Antibody designs against Pyricularia biotrophy-associated secreted protein 4

The antibody Fv covers a patch of biotrophy-associated secreted protein 4 made up of a helical face, a neighbouring loop and a small piece of strand. Every structure and outcome here is a computed prediction, and no binding measurement enters the discussion.

Target sequence: MQLSFSAIAILLAFAVNHATADSHQNLVCVRTYPDNNSAENLEATRCACDWLKKNGKCDDCTIWENRLCHSDAKSLDGNEFEDACVRKCPNLGATGSSIPPA

Starting design: VH: EVQLVQSGAEVKKPGESLRISCKGSGYDFTDYIITWVRQMPGKGLEWMGRIVPKYSLINYSPSFQGHVTISADKSISTAYLQWSSLKASDTAMYYCARIDLYSDPFADYWGQGTLVTVSS VL: DIQMTQSPSSLSASVGDRVTITCRASQSIDDFLNWYQQKPGKAPKLLIYAADTLQSGVPSRFSGSGSGTDFTLTISSLQPEDFATYYCQQVKNVEFMTFGQGTKVEIK

Here is the predicted structure of the unmutated complex.
């Protein structure tokens, strides 16, 4: 029995638009609009990445590809990164975080 | 001591260009947002736009988009508001104010204001 | 866009009166609302941020309340130095932080 397009679309949308609580190598801040479209937010990502590094939450965090926060050590906590996007850097318009596509 | 010092009053004619300035001192300029506020004679406060100098991020009120340019020079801790072609309706007091980039937004310090008079 | 409507536009009051000014947002702004005081010829001064948090150095007769769409600034006992114009500002949309039209408080 093949999976429905609705089930596949839900899984893909959830994975793209939501960072988990796990440790990650790569994360971005996002803005999600009322129509559920999302966009990566580079300025918030830079701010969140820098904040986590300066506050001892991710010693090796740096911006890669002028786009995403990267940790070789996989030290990006999804909850802490999302909190940084929204609450530590509250003036840059991010509403959440996401795992960026490869 | 935290200060925002704005450039002096200006008297201009319609169609002329103008750049006014807002110099911050007593704090790390790149930790703050600079916002610009217009007050026409006898009228209320109007949010014009903001700049985040650390990231060169600029946002404008729709009413001012395309009419004014906001910029900053981090090396001298200064933000600018600029018109390429002034209108008589640009006659107003203009304030700059700072907002901490890393906290909930509120304008704790304001410049003294720059009065711009545009008349023929 | 988030529109802010203040009420009343002006009021007359005597020293010692309790003064209440309201501000309504066209959509929910949670507690992202600031109050400013402006005296003639002066820059605005921050009174309250986050709807109800008093700025350092502001007298305790000033208080703020509300969340969502309806907000109130209260002066519990009006003093001579409180005759000014008061503005609310929403800061929920950090890319367009609209002000209310202002409320002028005059001596009766």
């Amino acid at each position: 029995m093949q999976l429905s397009f609705s089930a596949i679309a839900i899984l893909l949308a959830f994975a793209v638009n939501h960072a988990t609580a796990d440790s990650h190598q790569n994360l971005v801040c996002v803005r999600t609009y009322p129509d559920n479209n999302s966009a990566e937010n580079l300025e918030a990502t830079r701010c969140a990445c820098d904040w986590l590094k300066k506050n001892g939450k991710c010693d090796d965090c740096t911006i890669w590809e002028n786009r995403l926060c990267h940790s070789d050590a996989k030290s990006l906590d999804g909850n802490e990164f999302e909190d940084a996007c929204v609450r530590k850097c509250p003036n840059l318009g991010a509403t959440g975080s996401s795992i960026p596509p490869a | 001591e935290v200060q925002l010092v704005q450039s002096g009053a200006e008297v201009k004619k319609p169609g002329e260009s103008l750049r006014i300035s807002c110099k911050g001192s007593g704090y790390d300029f790149t930790d703050y947002i600079i916002t610009w506020v217009r007050q026409m004679p006898g009228k209320g406060l109007e949010w014009m736009g903001r700049i985040v100098p650390k990231y060169s991020l600029i946002n404008y009120s729709p009413s001012f988009q395309g009419h004014v340019t906001i910029s900053a020079d981090k090396s001298i801790s200064t933000a600018y508001l600029q018109w390429s072609s002034l209108k008589a309706s640009d006659t107003a007091m203009y304030y700059c104010a700072r907002i901490d980039l890393y906290s909930d937004p509120f304008a704790d310090y304001w410049g003294q204001g720059t009065l711009v008079t545009v008349s023929s | 866009d988030i529109q802010m409507t203040q009420s009343p536009s002006s009021l007359s009051a005597s020293v010692g009166d309790r003064v209440t000014i309201t501000c309504r947002a066209s959509q929910s702004i949670d507690d992202f609302l600031n109050w400013y005081q402006q005296k003639p010829g002066k820059a605005p001064k921050l009174l309250i941020y986050a709807a109800d948090t008093l700025q350092s150095g502001v007298p305790s007769r000033f208080s703020g309340s509300g969340s969502g769409t309806d907000f109130t600034l209260t002066i519990s006992s009006l003093q001579p130095e409180d005759f000014a114009t008061y503005y609310c500002q929403q800061v929920k949309n950090v890319e367009f932080m609209t002000f209310g039209q202002g409320t002028k408080v005059e001596i009766k």

Binder residues carry H: for the heavy chain or L: for the light chain, and target residues have no prefix. Numbering runs sequentially along each chain and follows no antibody scheme.

At the start, CDR-H2 lies against the helix bearing E43, R46, C47 and D50. CDR-H3, H:I33, H:R50 and L:V94 gather around N91 in the target loop, H:V52 and H:L101 rest on L92, and L:E95 forms a salt bridge with R31 on the strand. Each round edits the template, meaning the best design so far.

Round 1. H:L57I + H:S103E + L:V94D is predicted to bind far worse, and the starting design remains the template. In the template, H:L57 lies against E43, the backbone of H:S103 hydrogen bonds to N91, and L:V94 touches N91 as well. The variant has no reliable pose, so its contacts are unknown. Two new carboxylates near N91 could be costly to strip of water, but the change in branching at H:57 may also contribute.

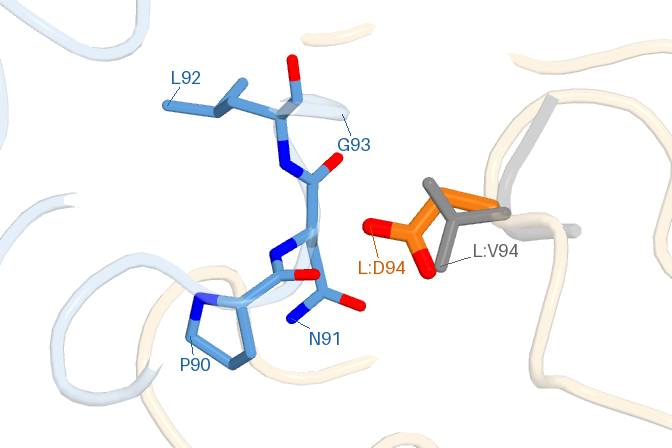
L:V94D near P90, N91, L92 and G93, overlaid on the template's pose, with the old side chain gray, the new one orange and target residues blue. Here and below, any dashes link polar atoms that lie close in one sampled model; the text follows the consensus of the predictions, so the two can differ.

Round 2. With L:F32K + L:V94L, predicted binding is stronger, and both edits enter the template. Position L:32 in CDR-L1 makes no lasting contact as either phenylalanine or lysine. Leucine at L:94 in CDR-L3 sits against N91, as valine did. Its longer reach may give a snugger fit, although the contact partner is unchanged and neither edit is tested alone.

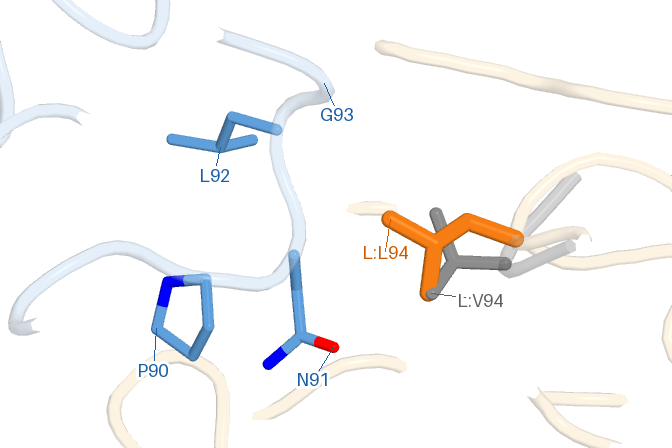
L:V94L beside P90, N91, L92 and G93, with the old binder overlaid on the new pose.

Round 3. H:V52A + H:Y55F + H:Y102W ranks far worse and is dropped. The template has H:V52 against L92 and H:Y102 against C47, while H:Y55 spreads over E43, R46, C47 and L92 and hydrogen bonds to the C47 backbone. No dependable pose emerges for the variant. Alanine offers L92 less surface, and phenylalanine lacks tyrosine's hydroxyl, so a weakened CDR-H2 grip is plausible. The larger ring at H:102 cannot be judged separately here.

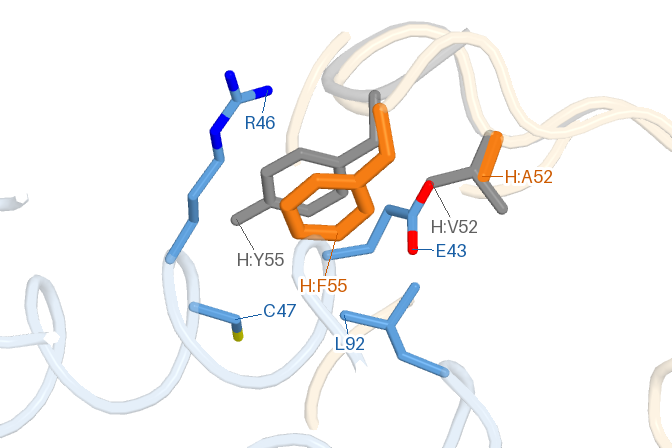
H:Y55F and H:V52A with E43, R46, C47 and L92, overlaid on the template's pose.

Round 4. H:K54T + L:F96N is predicted to be beneficial, and the pair is carried forward. H:K54 forms a salt bridge with D50 but also sits close to the like charge of the target's own K54. Threonine gives up both interactions and makes no steady contact, and L:96 has none before or after. H:Y55 trades its hydrogen bond to the C47 backbone for one to D50, and H:L57 settles against E43. Relief of repulsion and the new partner for D50 may outweigh the lost salt bridge, though an indirect effect of L:F96N is possible.

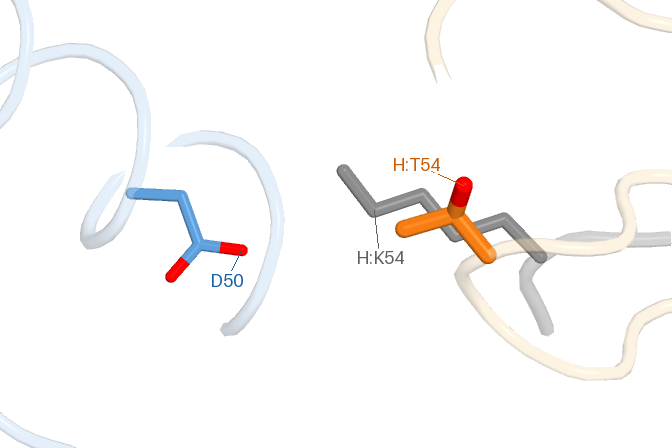
H:K54T and the target's D50.

Round 5. Predicted affinity is much lower for H:R50L + H:V52I + H:Y55S, so the template stands. Leucine cannot make the hydrogen bond that H:R50 donates to the N91 backbone. Serine is too small to cover E43, R46, C47 and L92 as H:Y55 does, and probably too short to reach D50. Isoleucine adds bulk where H:V52 meets L92. The variant cannot be placed with confidence, which may reflect damage to the loop and helix contacts together.

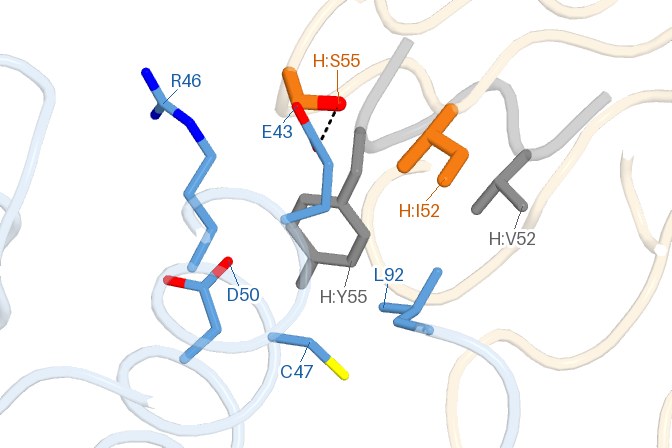
H:Y55S and H:V52I with E43, R46, C47, D50 and L92.

Round 6. H:L57F + H:D100Q + H:L101G is predicted to be strongly deleterious and is not kept. H:D100 and H:L101 both hydrogen bond to N91 through their backbones, H:L101 also leans on L92, and H:L57 touches E43. The variant's pose is too uncertain to read. Backbone bonds can survive a side-chain swap in principle, but they need the loop to hold its shape. Glycine may loosen CDR-H3 as well as removing packing surface, and either of the other edits could add to the loss.

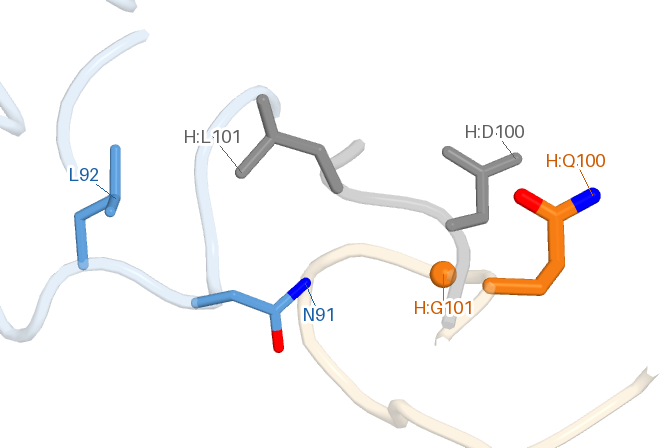
H:L101G and H:D100Q near N91 and L92, overlaid on the template's pose.

Round 7. H:Y102F + H:P105K ranks far below the template and is discarded. Phenylalanine keeps the tyrosine's packing against C47, W51 and C89, while lysine loses the faint touch of H:P105 on N91. H:Y55 regains a hydrogen bond to the C47 backbone, but the backbone bond from H:L101 to N91 disappears. Since the ring contacts survive, one reading is that removing proline lets CDR-H3 slip from N91. A role for the missing hydroxyl is not excluded.

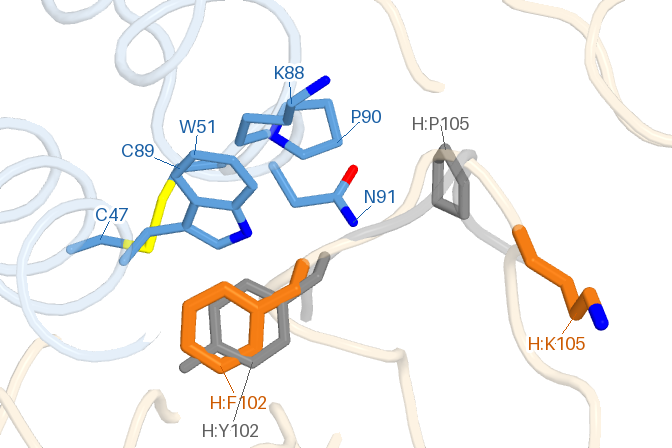
H:Y102F and H:P105K with C47, W51, K88, C89, P90 and N91.

Round 8. Predicted binding is far weaker with H:L101A + L:L94I, and the template is unchanged. Beforehand, H:L101 bonds to N91 through its backbone and lies against L92, and L:L94 flanks N91. Afterwards there is no trustworthy pose. Like glycine in round 6, alanine removes most of the H:101 side chain, which suggests that bulk there helps support the loop. Isoleucine at L:94 stays nonpolar but branches closer to the backbone, and its share of the loss is unknown.

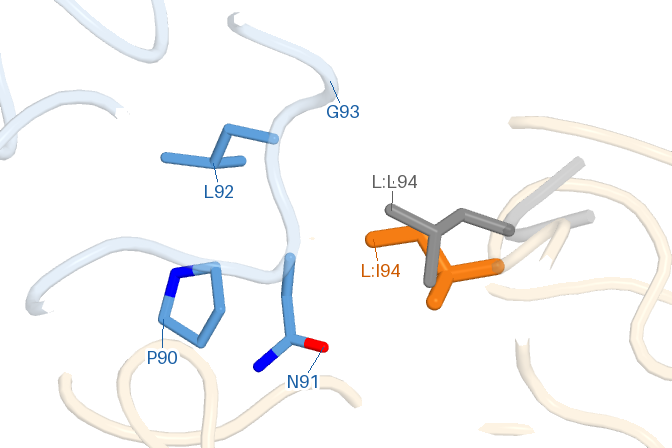
L:L94I near P90, N91, L92 and G93, overlaid on the template's pose.

Round 9. H:P53D + H:D104V + L:K92Y is predicted to bind better and becomes the template. Neither H:53 nor L:92 holds a steady contact in either form, and H:104 only grazes P90 as aspartate or valine. The new contact is a hydrogen bond from the backbone of H:T54 to R46. Replacing the adjacent proline may let CDR-H2 turn toward the helix, but no edit is isolated and the edited side chains' own contacts do not explain the gain.

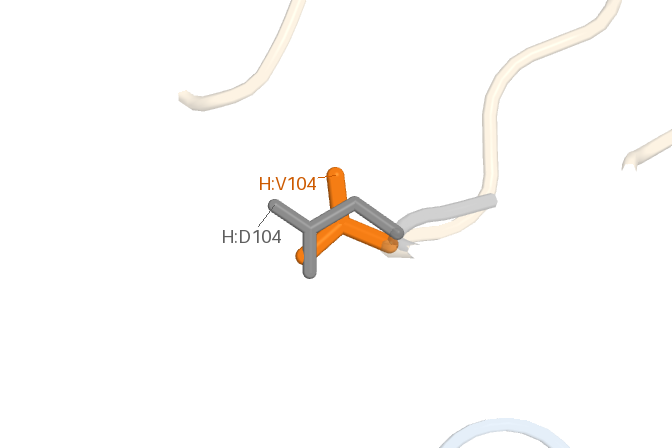
H:D104V, with no target residue close enough to be drawn.

Round 10. H:L101I + H:Y102W is predicted to be neutral, so the template keeps leucine and tyrosine. Isoleucine preserves the backbone bond to N91. In this template H:Y102 rests on C47, and tryptophan extends that contact to W51 and C89 without a net benefit. The site evidently accommodates a larger ring in this setting, which points toward the CDR-H2 edits as the likelier problem in round 3.

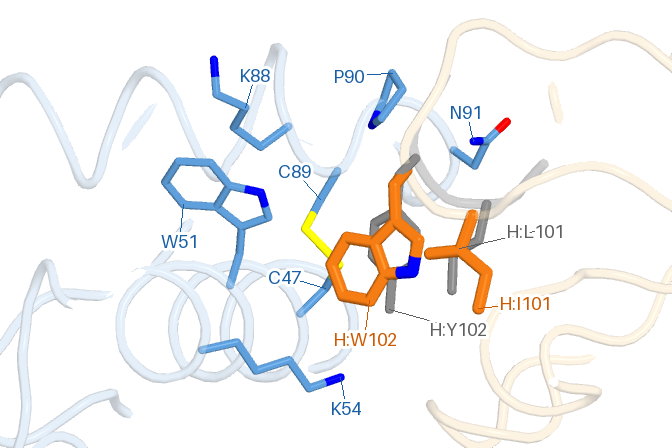
H:Y102W and H:L101I with the target's C47, W51, K54, K88, C89, P90 and N91.

Round 11. For L:T53S + L:L94P, predicted affinity is lower, and neither edit is retained. Position L:53 in CDR-L2 has no steady contact with the target in either form. Proline at L:94 still meets N91, yet the backbone bond from H:T54 to R46 is lost elsewhere in the interface. Proline's shorter reach and constrained backbone might shift how the whole Fv sits, although the local contacts do not show how.

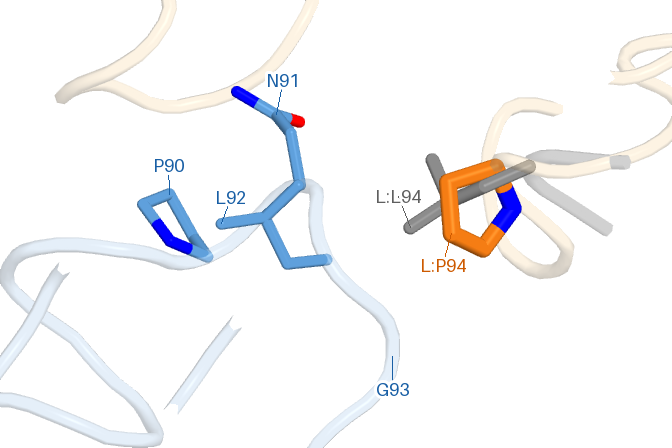
L:L94P beside P90, N91, L92 and G93.

Round 12. H:T54W + H:S56Y + H:V104M is predicted to bind much worse and is set aside. Tryptophan only brushes R46 and D50, and the backbone bonds from both H:54 and H:Y55 to R46 are gone. Tyrosine at H:56 does pack against R46, which serine hardly reached, while methionine at H:104 remains marginal to P90. The bulky rings may hold the CDR-H2 backbone away from R46, trading hydrogen bonds for less useful packing.

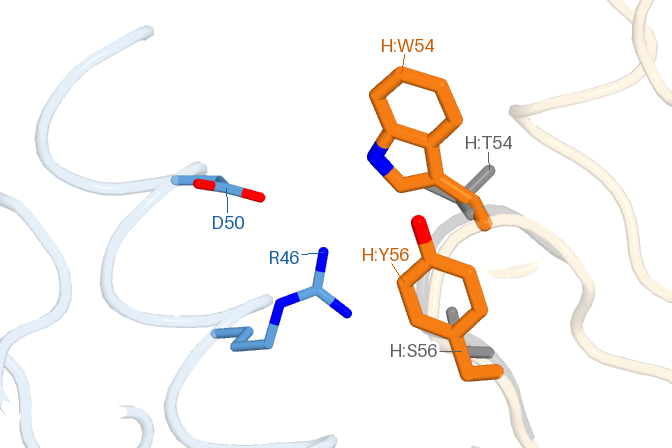
H:T54W and H:S56Y with R46 and D50.

Round 13. H:Y102P + L:L94N ranks far worse, leaving the template in place. The edits remove the aromatic ring against C47 and the nonpolar side chain against N91, and no convincing pose results. Proline may also distort CDR-H3, since it lies between residues whose backbones bond to N91. Asparagine at L:94 echoes the polar aspartate of round 1, but both come with other edits, so a dislike of polarity there remains an inference.

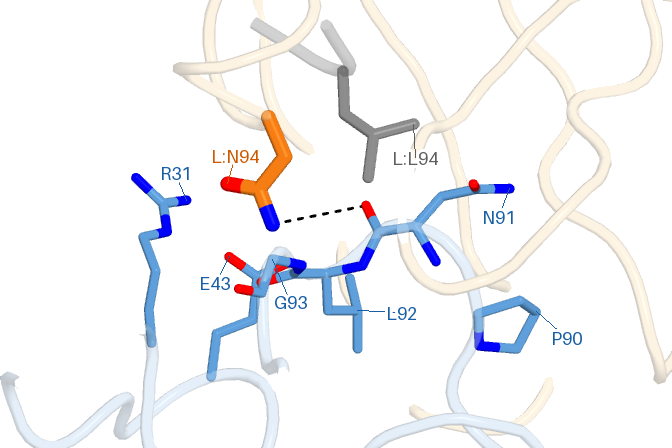
L:L94N with R31, E43, P90, N91, L92 and G93.

Round 14. Predicted binding falls sharply with H:I33V + H:R50E + H:Y102I, and the edits are dropped. In the template, H:I33 of CDR-H1 touches N91, H:R50 bonds to the N91 backbone and H:Y102 covers C47. The variant's placement is unresolved. Valine shortens the first contact, glutamate reverses the charge and removes the donor at the second, and isoleucine replaces the flat ring at the third. Any of these could account for the result.

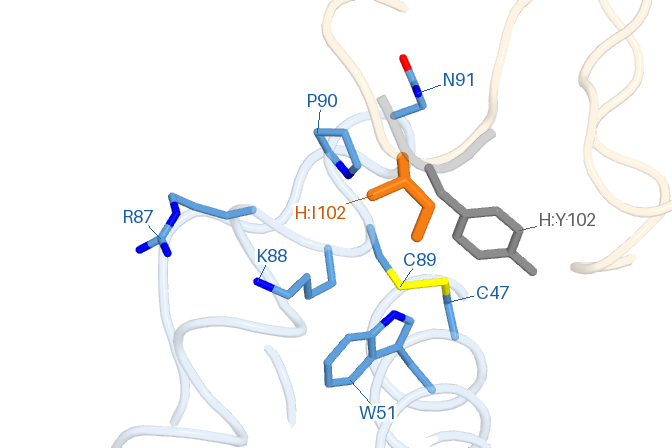
H:Y102I with C47, W51, R87, K88, C89, P90 and N91, overlaid on the template's pose.

Round 15. H:Y55E + H:P105L is predicted to be highly deleterious and is not adopted. H:Y55 lies across R46, C47 and D50, bonding to R46 through its backbone and to D50 through its side chain, whereas H:P105 just skims N91. The variant yields no reliable pose. Glutamate removes the ring and would bring negative charge near D50 and E43. Losing H:P105, as in round 7, may also unsettle CDR-H3.

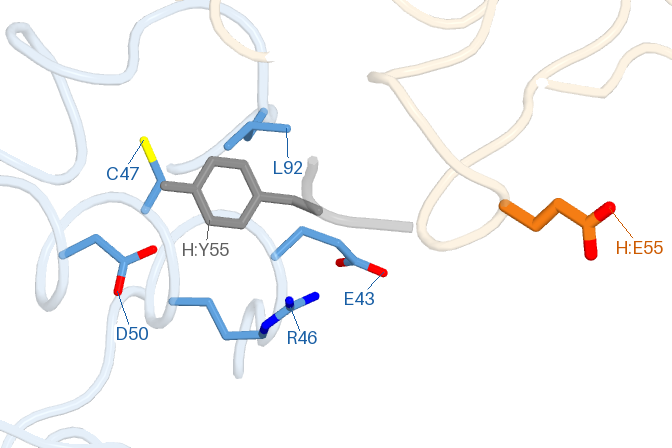
H:Y55E with E43, R46, C47, D50 and L92, overlaid on the template's pose.

Round 16. Predicted affinity is far lower for H:I33L + H:Y55N, and the template holds. Leucine reshapes the side chain that meets N91. Asparagine can donate a hydrogen bond, but it lacks the reach and broad face that H:Y55 presents to R46, C47 and D50. With no credible pose, the effects cannot be separated, although the result fits the other replacements of this tyrosine.

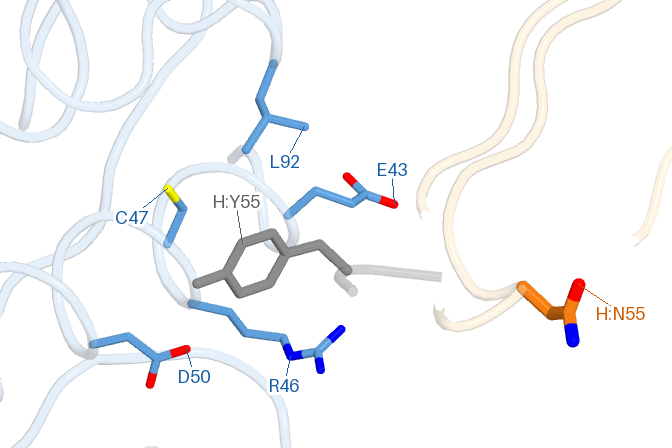
H:Y55N with E43, R46, C47, D50 and L92, overlaid on the template's pose.

The best design overall comes from round 9 and carries H:P53D + H:K54T + H:D104V + L:F32K + L:K92Y + L:V94L + L:F96N. It is predicted to bind far better than the starting design, and its interface is modelled with confidence.

Final design: VH: EVQLVQSGAEVKKPGESLRISCKGSGYDFTDYIITWVRQMPGKGLEWMGRIVDTYSLINYSPSFQGHVTISADKSISTAYLQWSSLKASDTAMYYCARIDLYSVPFADYWGQGTLVTVSS VL: DIQMTQSPSSLSASVGDRVTITCRASQSIDDKLNWYQQKPGKAPKLLIYAADTLQSGVPSRFSGSGSGTDFTLTISSLQPEDFATYYCQQVYNLENMTFGQGTKVEIK

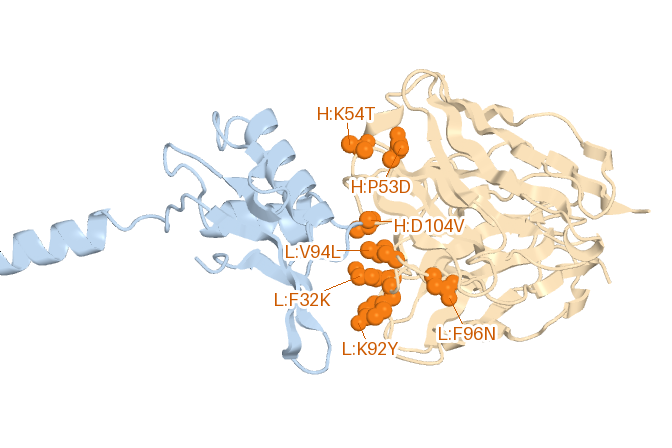
The whole final complex, with the target pale blue, the binder pale orange and side chains that differ from the start shown as orange spheres.

The predictions favor a binder that encloses N91 while lying close against the helix from E43 to D50. Around N91, they favor the hydrogen bond donor H:R50, nonpolar packing from H:I33 and L:L94, and a CDR-H3 shaped to offer the backbones of H:100, H:101 and H:103. Leucine or isoleucine suits H:101, tyrosine or tryptophan suits H:102 against C47, and proline is the safer choice at H:105.

On the helix, the preferred arrangement is H:Y55, with its ring on the surface and its hydroxyl toward D50, beside a small, uncharged H:54 whose backbone can reach R46. H:V52 against L92, H:L57 against E43 and the acidic L:E95 opposite R31 complete the site, though L:E95 is never varied.

The predictions argue against replacing H:Y55 or H:R50, shrinking H:101, removing the ring at H:102, putting polar residues or proline at L:94, and crowding H:54 and H:56 with aromatics. Each of these lessons comes from combined edits, so each is provisional. The predicted gains mostly involve positions with little direct contact, which suggests preserving the central contacts and adjusting the loops around them.